Mutations in a minibinder against an Immunity protein 63 domain-containing protein

The site on this Immunity protein 63 domain-containing protein posed a problem of mixed chemistry. Aromatic and aliphatic side chains lay among charged groups and exposed loop backbone, so a binder had to cover nonpolar surface without leaving the neighbouring polar groups short of partners.

Target sequence: MSKIVEAVNVMISNQDKIDSTYQGIYEPEVFFRYDKKHNWSILRNDAGDFYLHYYPAKYKVEDLASWPEEAWHEFRGMVSYNSKDLGTKEAKDSLRELYTVVKEKVFGMDDVLADIIKSDATW

Starting binder, a helical design of 69 residues: MEELYRLLRELEEKIKELERRKLVPRSIVRMLWSQKNEGEDMIEEGEVSDEYIREYIEAVIAKVDELLQ

Folding the sequences together gives this model.
């Protein structure tokens, strides 16, 4: 198991440390911060492959999520991983799970699901 | 030195073509910009040989060429 897959699994297991989630201006990318210091983004492409990107700690993830495309032309320090190049089912499954976790956090799905569950109750 | 900057301009134009044609996710285009800029930094810092820098930039160009097919 590669170190990046191990790190992804740790993030999945410590979801309370994923607390700054933002929808990027380019669907379907989501930006998030882990442990108040590690900036990431994650997306799934049309082919179903997952990409996980790491950004230098000096940036704020909320800023990165809002940058127009031109702001990236001078960007430095990005590291990228993708499920196709990692090449294992385990890597893809781990990235899929992290993607799901982060997507649900950005949309506040705990509140949405609770509301739907309550609405089925007879008053 | 001039050849290295020529290679950087070639790379830049190819990244712009990927961006315009929308052939890959925008986050991949972002990654390629970061790699181009790191190559430029290597030239300006002078810490590594021109041959190393050439090989680096040519490898990124090759990756972009595969994406453009």
């Amino acid at each position: 198991m590669s170190k990046i897959v191990e790190a992804v699994n740790v993030m999945i297991s410590n979801q309370d440390k994923i607390d700054s989630t933002y929808q990027g201006i380019y669907e379907p990318e989501v930006f998030f911060r882990y442990d108040k210091k590690h900036n990431w983004s994650i997306l799934r492409n049309d082919a179903g492959d997952f990409y996980l990107h790491y950004y230098p700690a000096k940036y704020k993830v909320e800023d990165l999520a809002s940058w127009p495309e031109e702001a990236w032309h001078e960007f430095r320090g990005m590291v990228s991983y993708n499920s196709k190049d990692l090449g294992t089912k385990e890597a893809k499954d781990s990235l899929r799970e992290l993607y799901t976790v982060v997507k649900e956090k950005v949309f506040g799905m705990d509140d949405v699901l609770a509301d739907i569950i309550k609405s089925d109750a007879t008053w | 030195m001039e050849e290295l900057y020529r290679l950087l301009r070639e790379l830049e134009e190819k990244i712009k073509e990927l961006e315009r044609r929308k052939l890959v996710p925008r986050s991949i285009v972002r990654m390629l910009w970061s790699q181009k800029n790191e190559g430029e930094d290597m030239i300006e810092e002078g810490e590594v040989s021109d041959e190393y820098i050439r090989e680096y930039i040519e490898a990124v160009i090759a990756k972009v060429d595969e994406l453009l097919q």

Every structure and binding outcome described here was computed, and none was measured in an experiment.

In the starting model, binder helix 2 lay across the target's strands and along its loop from E74 to M78, while binder helix 1 reached target E69 and H73. Each mutant was compared with the parent sequence, meaning the best design up to that point, and its mutations were carried forward only if it replaced that parent.

(1) E19A/M31Q changed both of these helices. Binder E19, in helix 1, had hydrogen-bonded to target H73 while lying against the like-charged E69, and binder M31, in helix 2, had rested on target M78 and S80. The mutant was about level by the score and was not retained. A19 only grazed target E69, whereas Q31 kept the methionine's partners and added a hydrogen bond to target S80. Binder R26, V29 and W33 also settled against target W72, although R26 lost its packing with target E69 and binder N37 its packing with target E74. Gains and losses may have cancelled.

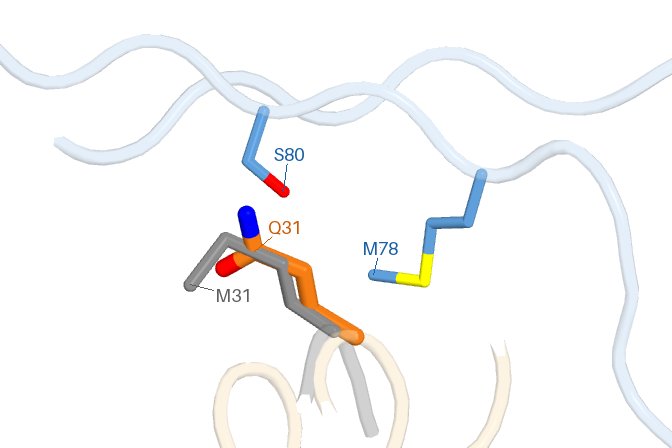
Binder M31Q beside target M78 and S80, with the old side chain in gray, the new one in orange and target residues in blue. Only one of the repeated predictions is pictured each time, with dashes for its possible hydrogen bonds; a bond that most other predictions lack is treated as absent in the text.

(2) S27P/N37Y/D41K spanned helix 2. Binder S27 had hydrogen-bonded to target H53, N37 had hydrogen-bonded to the backbone of target H73 and F75, and D41 had formed a salt bridge with target R76. The combination was predicted to weaken binding, and the model could not place the mutant reliably. Proline lacks serine's hydroxyl, tyrosine cannot easily copy a compact amide, and lysine would face a positive arginine, so any of the three could have been responsible.

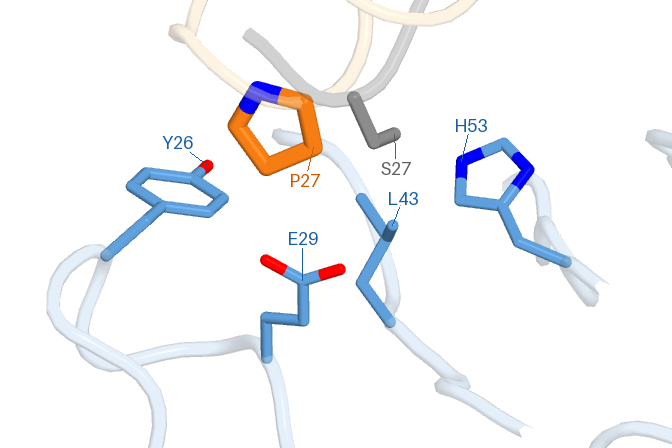
Binder S27P with target Y26, E29, L43 and H53.

(3) E19V/R26E/I28N altered binder E19, next to target E69 and H73, and two residues early in helix 2. Binder R26 had contacted target Y26 and paired with E69, while binder I28 had leaned on target Y51. This mutant was inferior by the score. Its bound arrangement was uncertain, but glutamate at position 26 probably turned attraction to target E69 into repulsion, and asparagine may have been a poorer partner for the tyrosine ring.

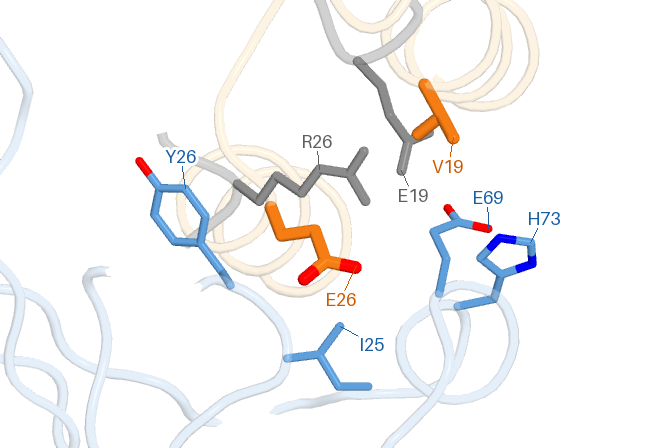
Binder R26E and E19V with target I25, Y26, E69 and H73.

(4) In R30L/S34D/D41A, all three sites lay on helix 2. Binder R30 had bridged to target E29 while lying across W72 and M78. Binder S34 had hydrogen-bonded to the backbone of target G77 and M78, and D41 had paired with target R76. Binding was predicted to weaken, and no dependable complex emerged. Neither leucine nor alanine could keep a salt bridge, and aspartate, which normally cannot donate a hydrogen bond, may have fitted the loop less well than serine.

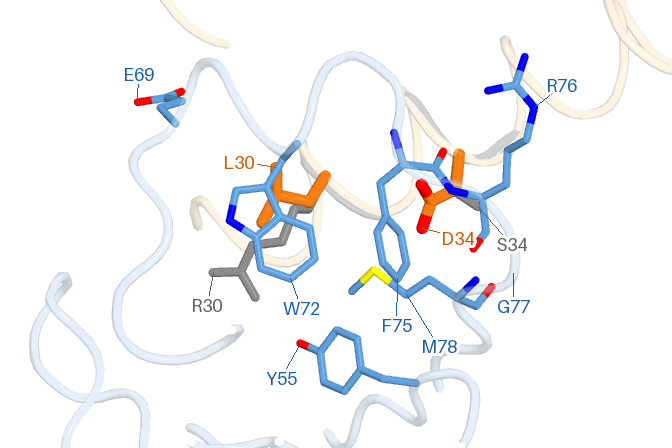
Binder R30L and S34D, laid onto the parent's pose, with target Y55, E69, W72, F75, R76, G77 and M78.

(5) E12R/M31L combined a helix 1 position that had no stable target contact with the binder methionine on target M78 and S80. The mutant was superior by the score and became the parent sequence. L31 touched the same residues, and R12 found no lasting partner, so the contacts did not explain the gain. The less flexible leucine may have covered the patch at lower cost, or the charge reversal may have suited nearby target acids.

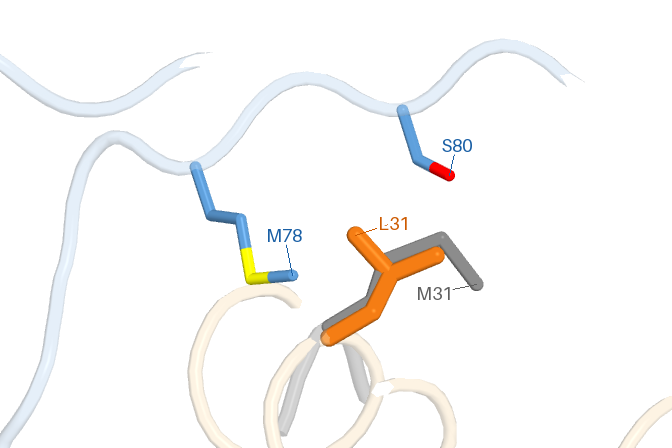
Binder M31L with target M78 and S80.

(6) E13A/P25E/W33F involved binder E13, in helix 1 and free of the target, and P25, a loop residue that had brushed target L43 and N45. Binder W33, in helix 2, had lain against target W72 and H73. These mutations were predicted to strengthen binding and were carried forward. E25 made fuller contact with target L43 and N45, F33 kept only target H73, and A13 remained unengaged. The longer reach at position 25 may have helped, and a smaller ring apparently sufficed at position 33.

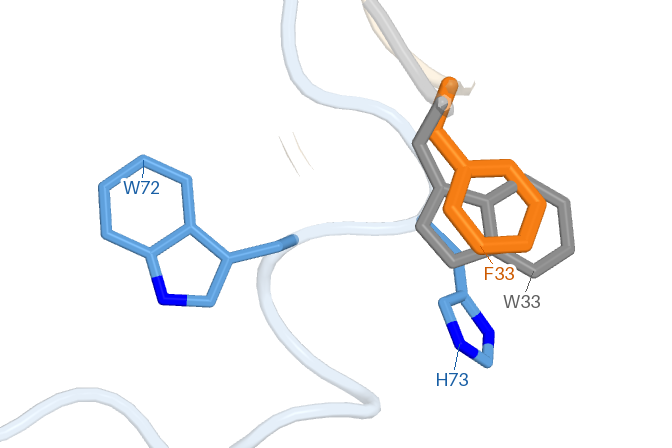
Binder W33F with target W72 and H73.

(7) M1S/K16F/G39L changed the binder's first residue and a helix 2 glycine, neither in steady contact, along with K16, which had skimmed target H73 from helix 1. By the score the mutant was superior, and it replaced the parent sequence. F16 rested on target H73, joining binder F33, and binder E38 gained contact with target R76. S1 and L39 stayed off the target. Added aromatic cover for the histidine was a plausible cause, although replacing glycine may also have steadied the helix.

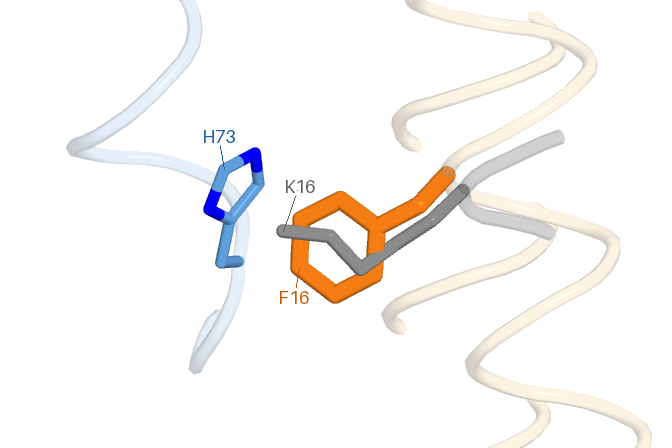
Binder K16F with target H73.

(8) E25L/S27A/F33A replaced binder E25, then against target N45, the serine that hydrogen-bonded to target H53, and the phenylalanine on target H73. The set was predicted to weaken binding greatly. No trustworthy placement was obtained. The alanines removed a hydroxyl and a ring, probably loosening the hold on both target histidines, and the effect of leucine could not be separated.

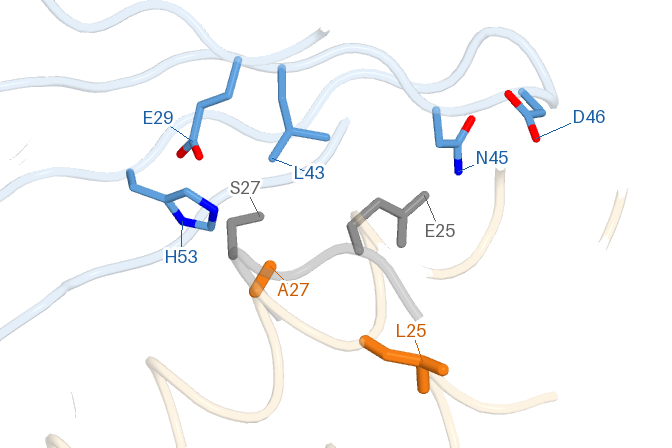
Binder S27A and E25L with target E29, L43, N45, D46 and H53.

(9) R26F/R30T/D41E changed the binder residues that had formed salt bridges with target E69, E29 and R76, respectively. In this parent, binder R30 also hydrogen-bonded to target Y55. The mutant proved far inferior by the score and had no well-defined binding mode. Since D41E preserved the charge, loss of the arginines was the likelier cause, though the longer acid may also have fitted poorly.

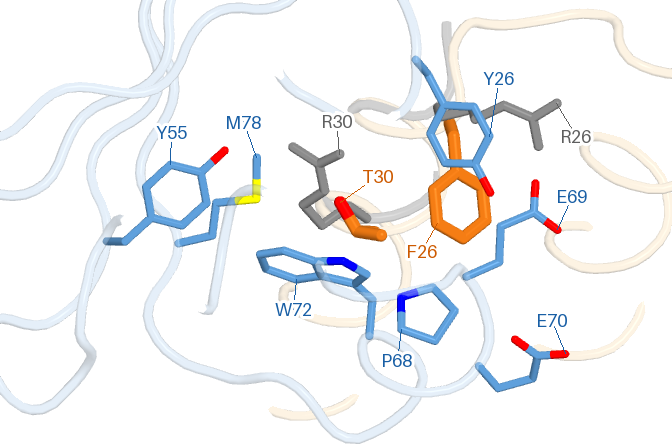
Binder R30T and R26F, laid onto the parent's pose, with target Y26, Y55, P68, E69, E70, W72 and M78.

(10) R30A/F33P/N37H ran along successive turns of helix 2. Binder R30 had engaged target E29, Y55, W72 and M78, F33 had covered target H73, and N37 had bonded to the target backbone at H73 and F75. Predicted binding weakened sharply, leaving the geometry of the complex unresolved. Alanine could not reach the arginine's partners, and a mid-helix proline probably distorted the segment that presented most of the interface.

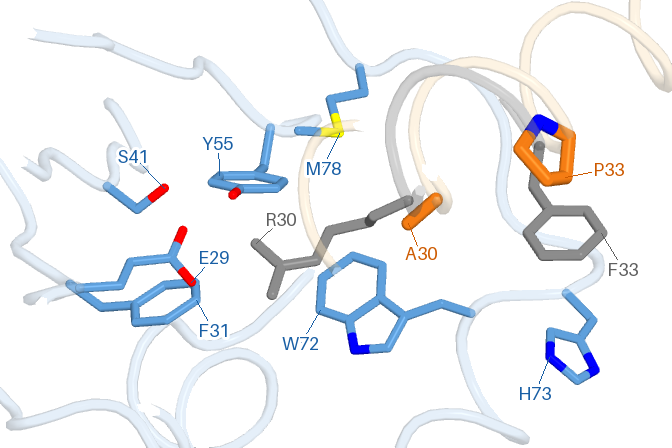
Binder R30A and F33P, laid onto the parent's pose, with target E29, F31, S41, Y55, W72, H73 and M78.

(11) F16Q/E19K/R26T affected binder F16 and E19, both against target H73, and binder R26, which had lain on target Y26 and paired with E69. The result was far inferior by the score. Q16 no longer held the target, and K19 touched target E69 but lost the hydrogen bond to H73. T26 met target Y26 and W72 without a salt bridge, and binder N37 slipped off target E74. Because E19 had been replaced without net cost in mutant 1, the lost ring and arginine seemed the stronger explanations.

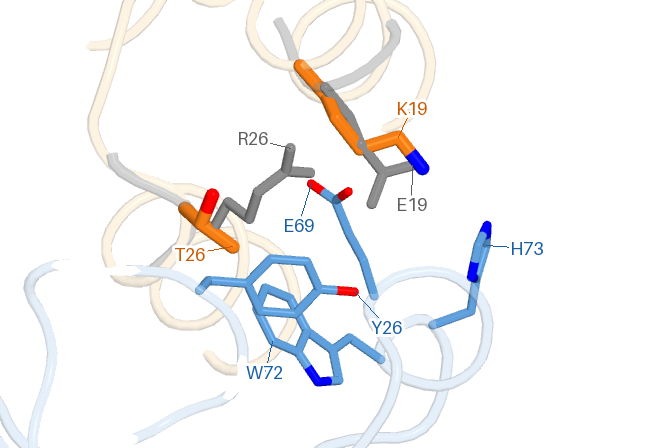
Binder E19K and R26T with target Y26, E69, W72 and H73.

(12) L32Y/Y56E/I61R changed one binder residue in helix 2 and two in helix 3, none of which had consistently touched the target. The mutations were predicted to strengthen binding and entered the parent sequence. The new side chains also stayed clear of the target, but binder R12 now formed a salt bridge with target E74. An indirect adjustment of the helices was possible, although the contacts did not show which mutation mattered.

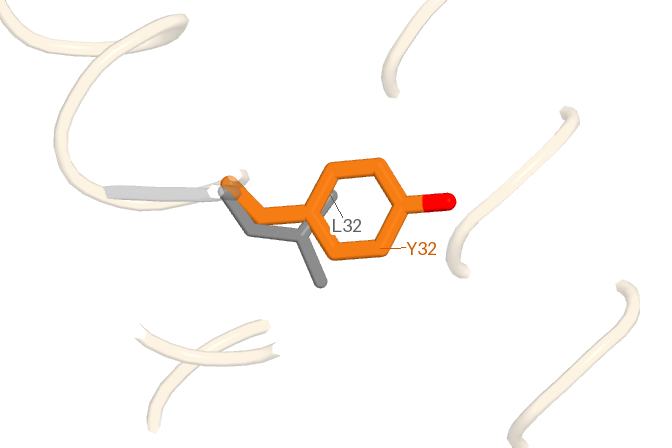
Binder L32Y, with no target residue near enough to be drawn.

(13) R26Q/R30I exchanged the binder arginines paired with target E69 and E29 for neutral residues. This mutant was inferior by the score. Q26 still touched target E69, and I30 still covered target W72 and M78, but both salt bridges and the hydrogen bond to target Y55 were gone. Binder K22 took up a salt bridge with target E69, and binder E25 traded target L43 for Y26. Nonpolar contact and a substitute ion pair apparently could not replace the arginines' polar interactions.

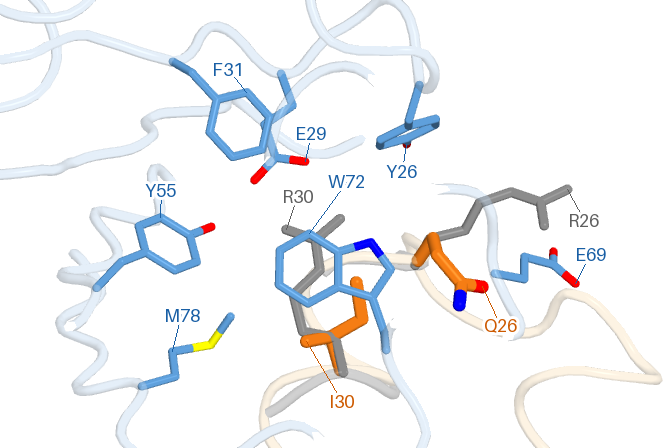
Binder R30I and R26Q with target Y26, E29, F31, Y55, E69, W72 and M78.

(14) E19Y/R30F/S34N replaced binder side chains that had hydrogen-bonded to target H73, Y55 and the backbone of G77 and M78, respectively. A large weakening of binding was predicted, with no credible docked structure. Phenylalanine could not reproduce the arginine's hydrogen bond or its pairing with target E29, and asparagine, like aspartate earlier, may have been too large for the serine's place against the loop.

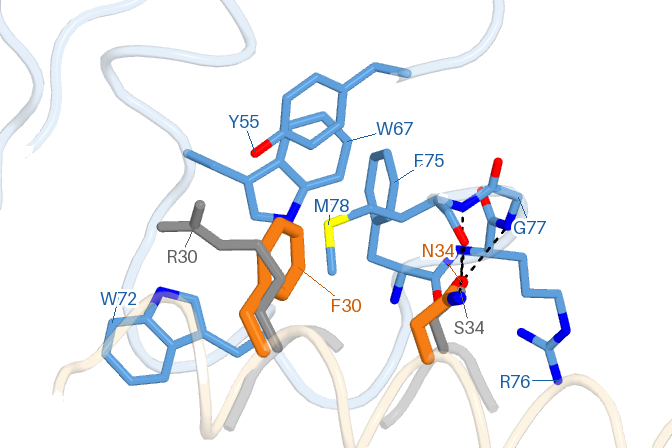
Binder R30F and S34N with target Y55, W67, W72, F75, R76, G77 and M78.

(15) R12A/I28S/R30K altered binder R12, paired with target E74, I28, resting on target Y51, and R30, set among target E29, Y55, W72 and M78. By the score, the mutant was far inferior. K30 kept all of the arginine's interactions, whereas A12 lost the salt bridge and S28 scarcely reached target Y51. Binder E25 and E38 also lost their packing against target L43 and R76, respectively. The losses at positions 12 and 28 offered the visible explanation, but lysine was not thereby shown to equal arginine.

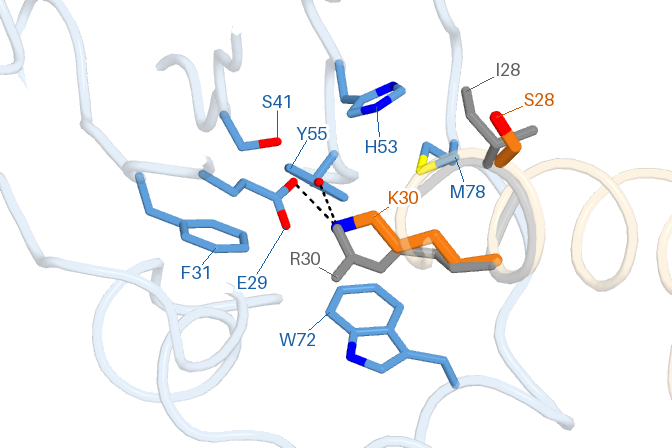
Binder R30K and I28S with target E29, F31, S41, H53, Y55, W72 and M78.

(16) L31V/F33Y/E40R lay within helix 2, where binder L31 had covered target M78 and S80, F33 had met target H73, and E40 had only marginally reached target R76. The mutations were predicted to weaken binding substantially. V31 kept its partners, Y33 added a hydrogen bond to target H73, and R40 made no stable contact. However, binder R12 lost its bridge to target E74, F16 its contact with target H73, and E19 its packing against target E69. Helix 1 may have been displaced, at a cost that outweighed the new bond.

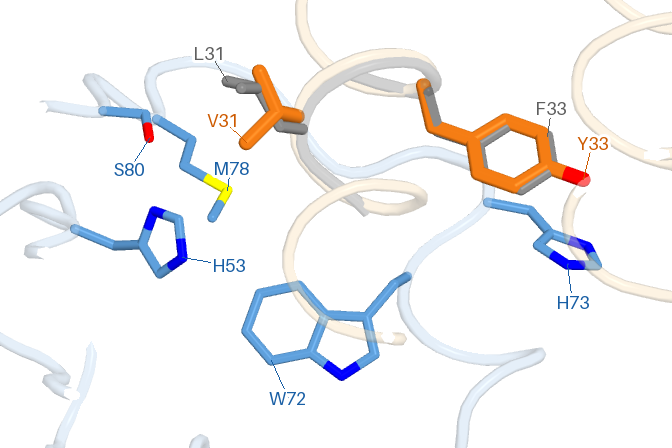
Binder L31V and F33Y with target H53, W72, H73, M78 and S80.

(17) L31S/E38W changed the leucine on target M78 and S80 together with binder E38, a helix 2 residue that had lain along target R76 and hydrogen-bonded to the G77 backbone. The pair was inferior by the score. S31 retained only target M78, while W38 covered target R76 and G77 without the hydrogen bond. Binder E19 also lost its packing against target E69. Serine was probably too small for its patch, and tryptophan gave up an acid that may have suited the basic R76.

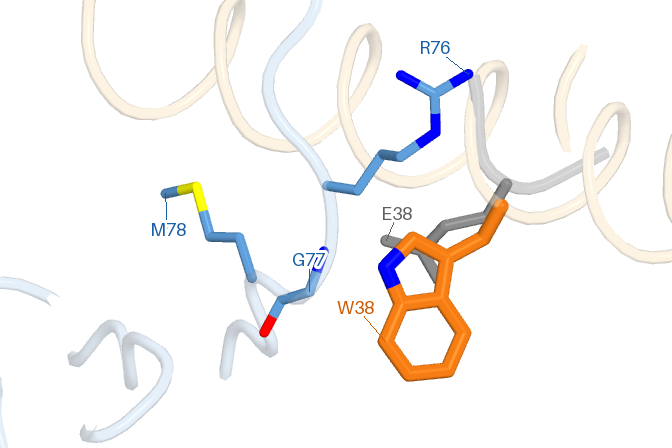
Binder E38W with target R76, G77 and M78.

(18) Y5R/K22G/E44K changed binder residues in helix 1, the following loop and helix 2, all without persistent target contacts. Predicted binding was essentially unchanged, and the parent sequence was kept. R5 and G22 remained unengaged, K44 came near the like-charged target R76, and binder R12 lost its salt bridge with target E74. The neutral result suggested that this bridge was dispensable, and that its loss alone was unlikely to explain mutants 15 and 16.

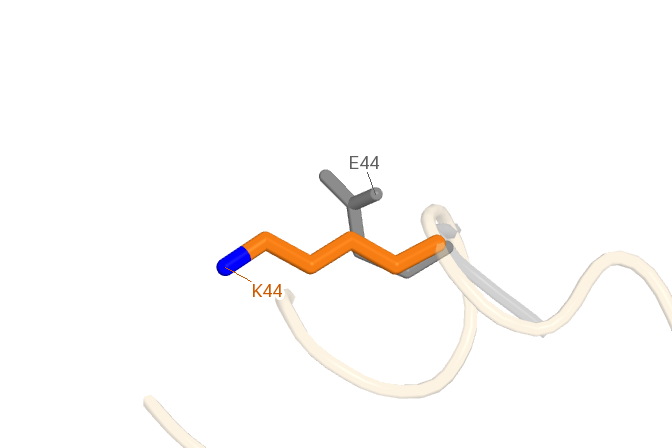
Binder E44K, with no target residue near enough to be drawn.

The best design overall was mutant 12, which had accumulated M1S/E12R/E13A/K16F/P25E/M31L/L32Y/W33F/G39L/Y56E/I61R. It was far superior to the starting binder by the score, and its interface was modelled with confidence.

Final binder: SEELYRLLRELRAKIFELERRKLVERSIVRLYFSQKNELEDMIEEGEVSDEYIREEIEAVRAKVDELLQ

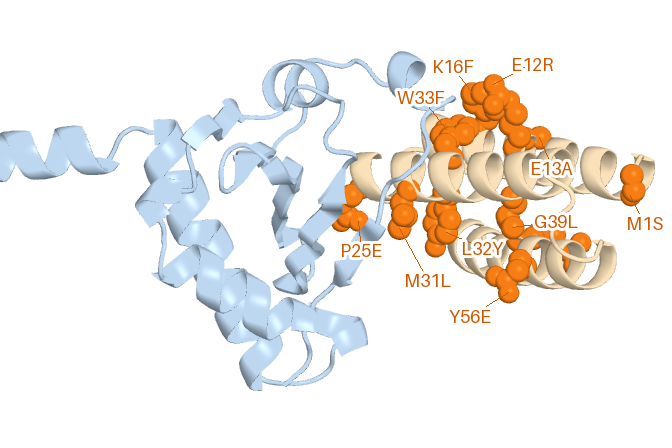
The whole final complex, with the target in pale blue, the binder in pale orange and side chains that differ from the start as orange spheres.

Because mutations always came in groups, the preferences at single positions remained inferences. The predictions favored an unbroken helix 2 carrying most of the interface, with arginines at binder positions 26 and 30 that paired with target E69 and E29 while lying against target Y26, W72 and M78. They favored compact hydrogen-bonding residues, binder S27 for target H53 and binder S34 and N37 for the target backbone between H73 and M78, and acids at binder positions 38 and 41 beside target R76. The preferred nonpolar contacts were binder I28 on target Y51, binder L31 on target M78 and S80, and binder F16 and F33 on target H73. At the edges, binder E25 met target L43 and N45, while the salt bridge from binder R12 appeared optional.

The predictions disfavored mutants that replaced either central arginine, put proline in helix 2, enlarged binder S34 or N37, shrank the side chains at positions 28 and 31 to serine or valine, or removed an aromatic ring from target H73. An added hydrogen bond did not ensure stronger predicted binding, and the favored design kept both helices seated on the target.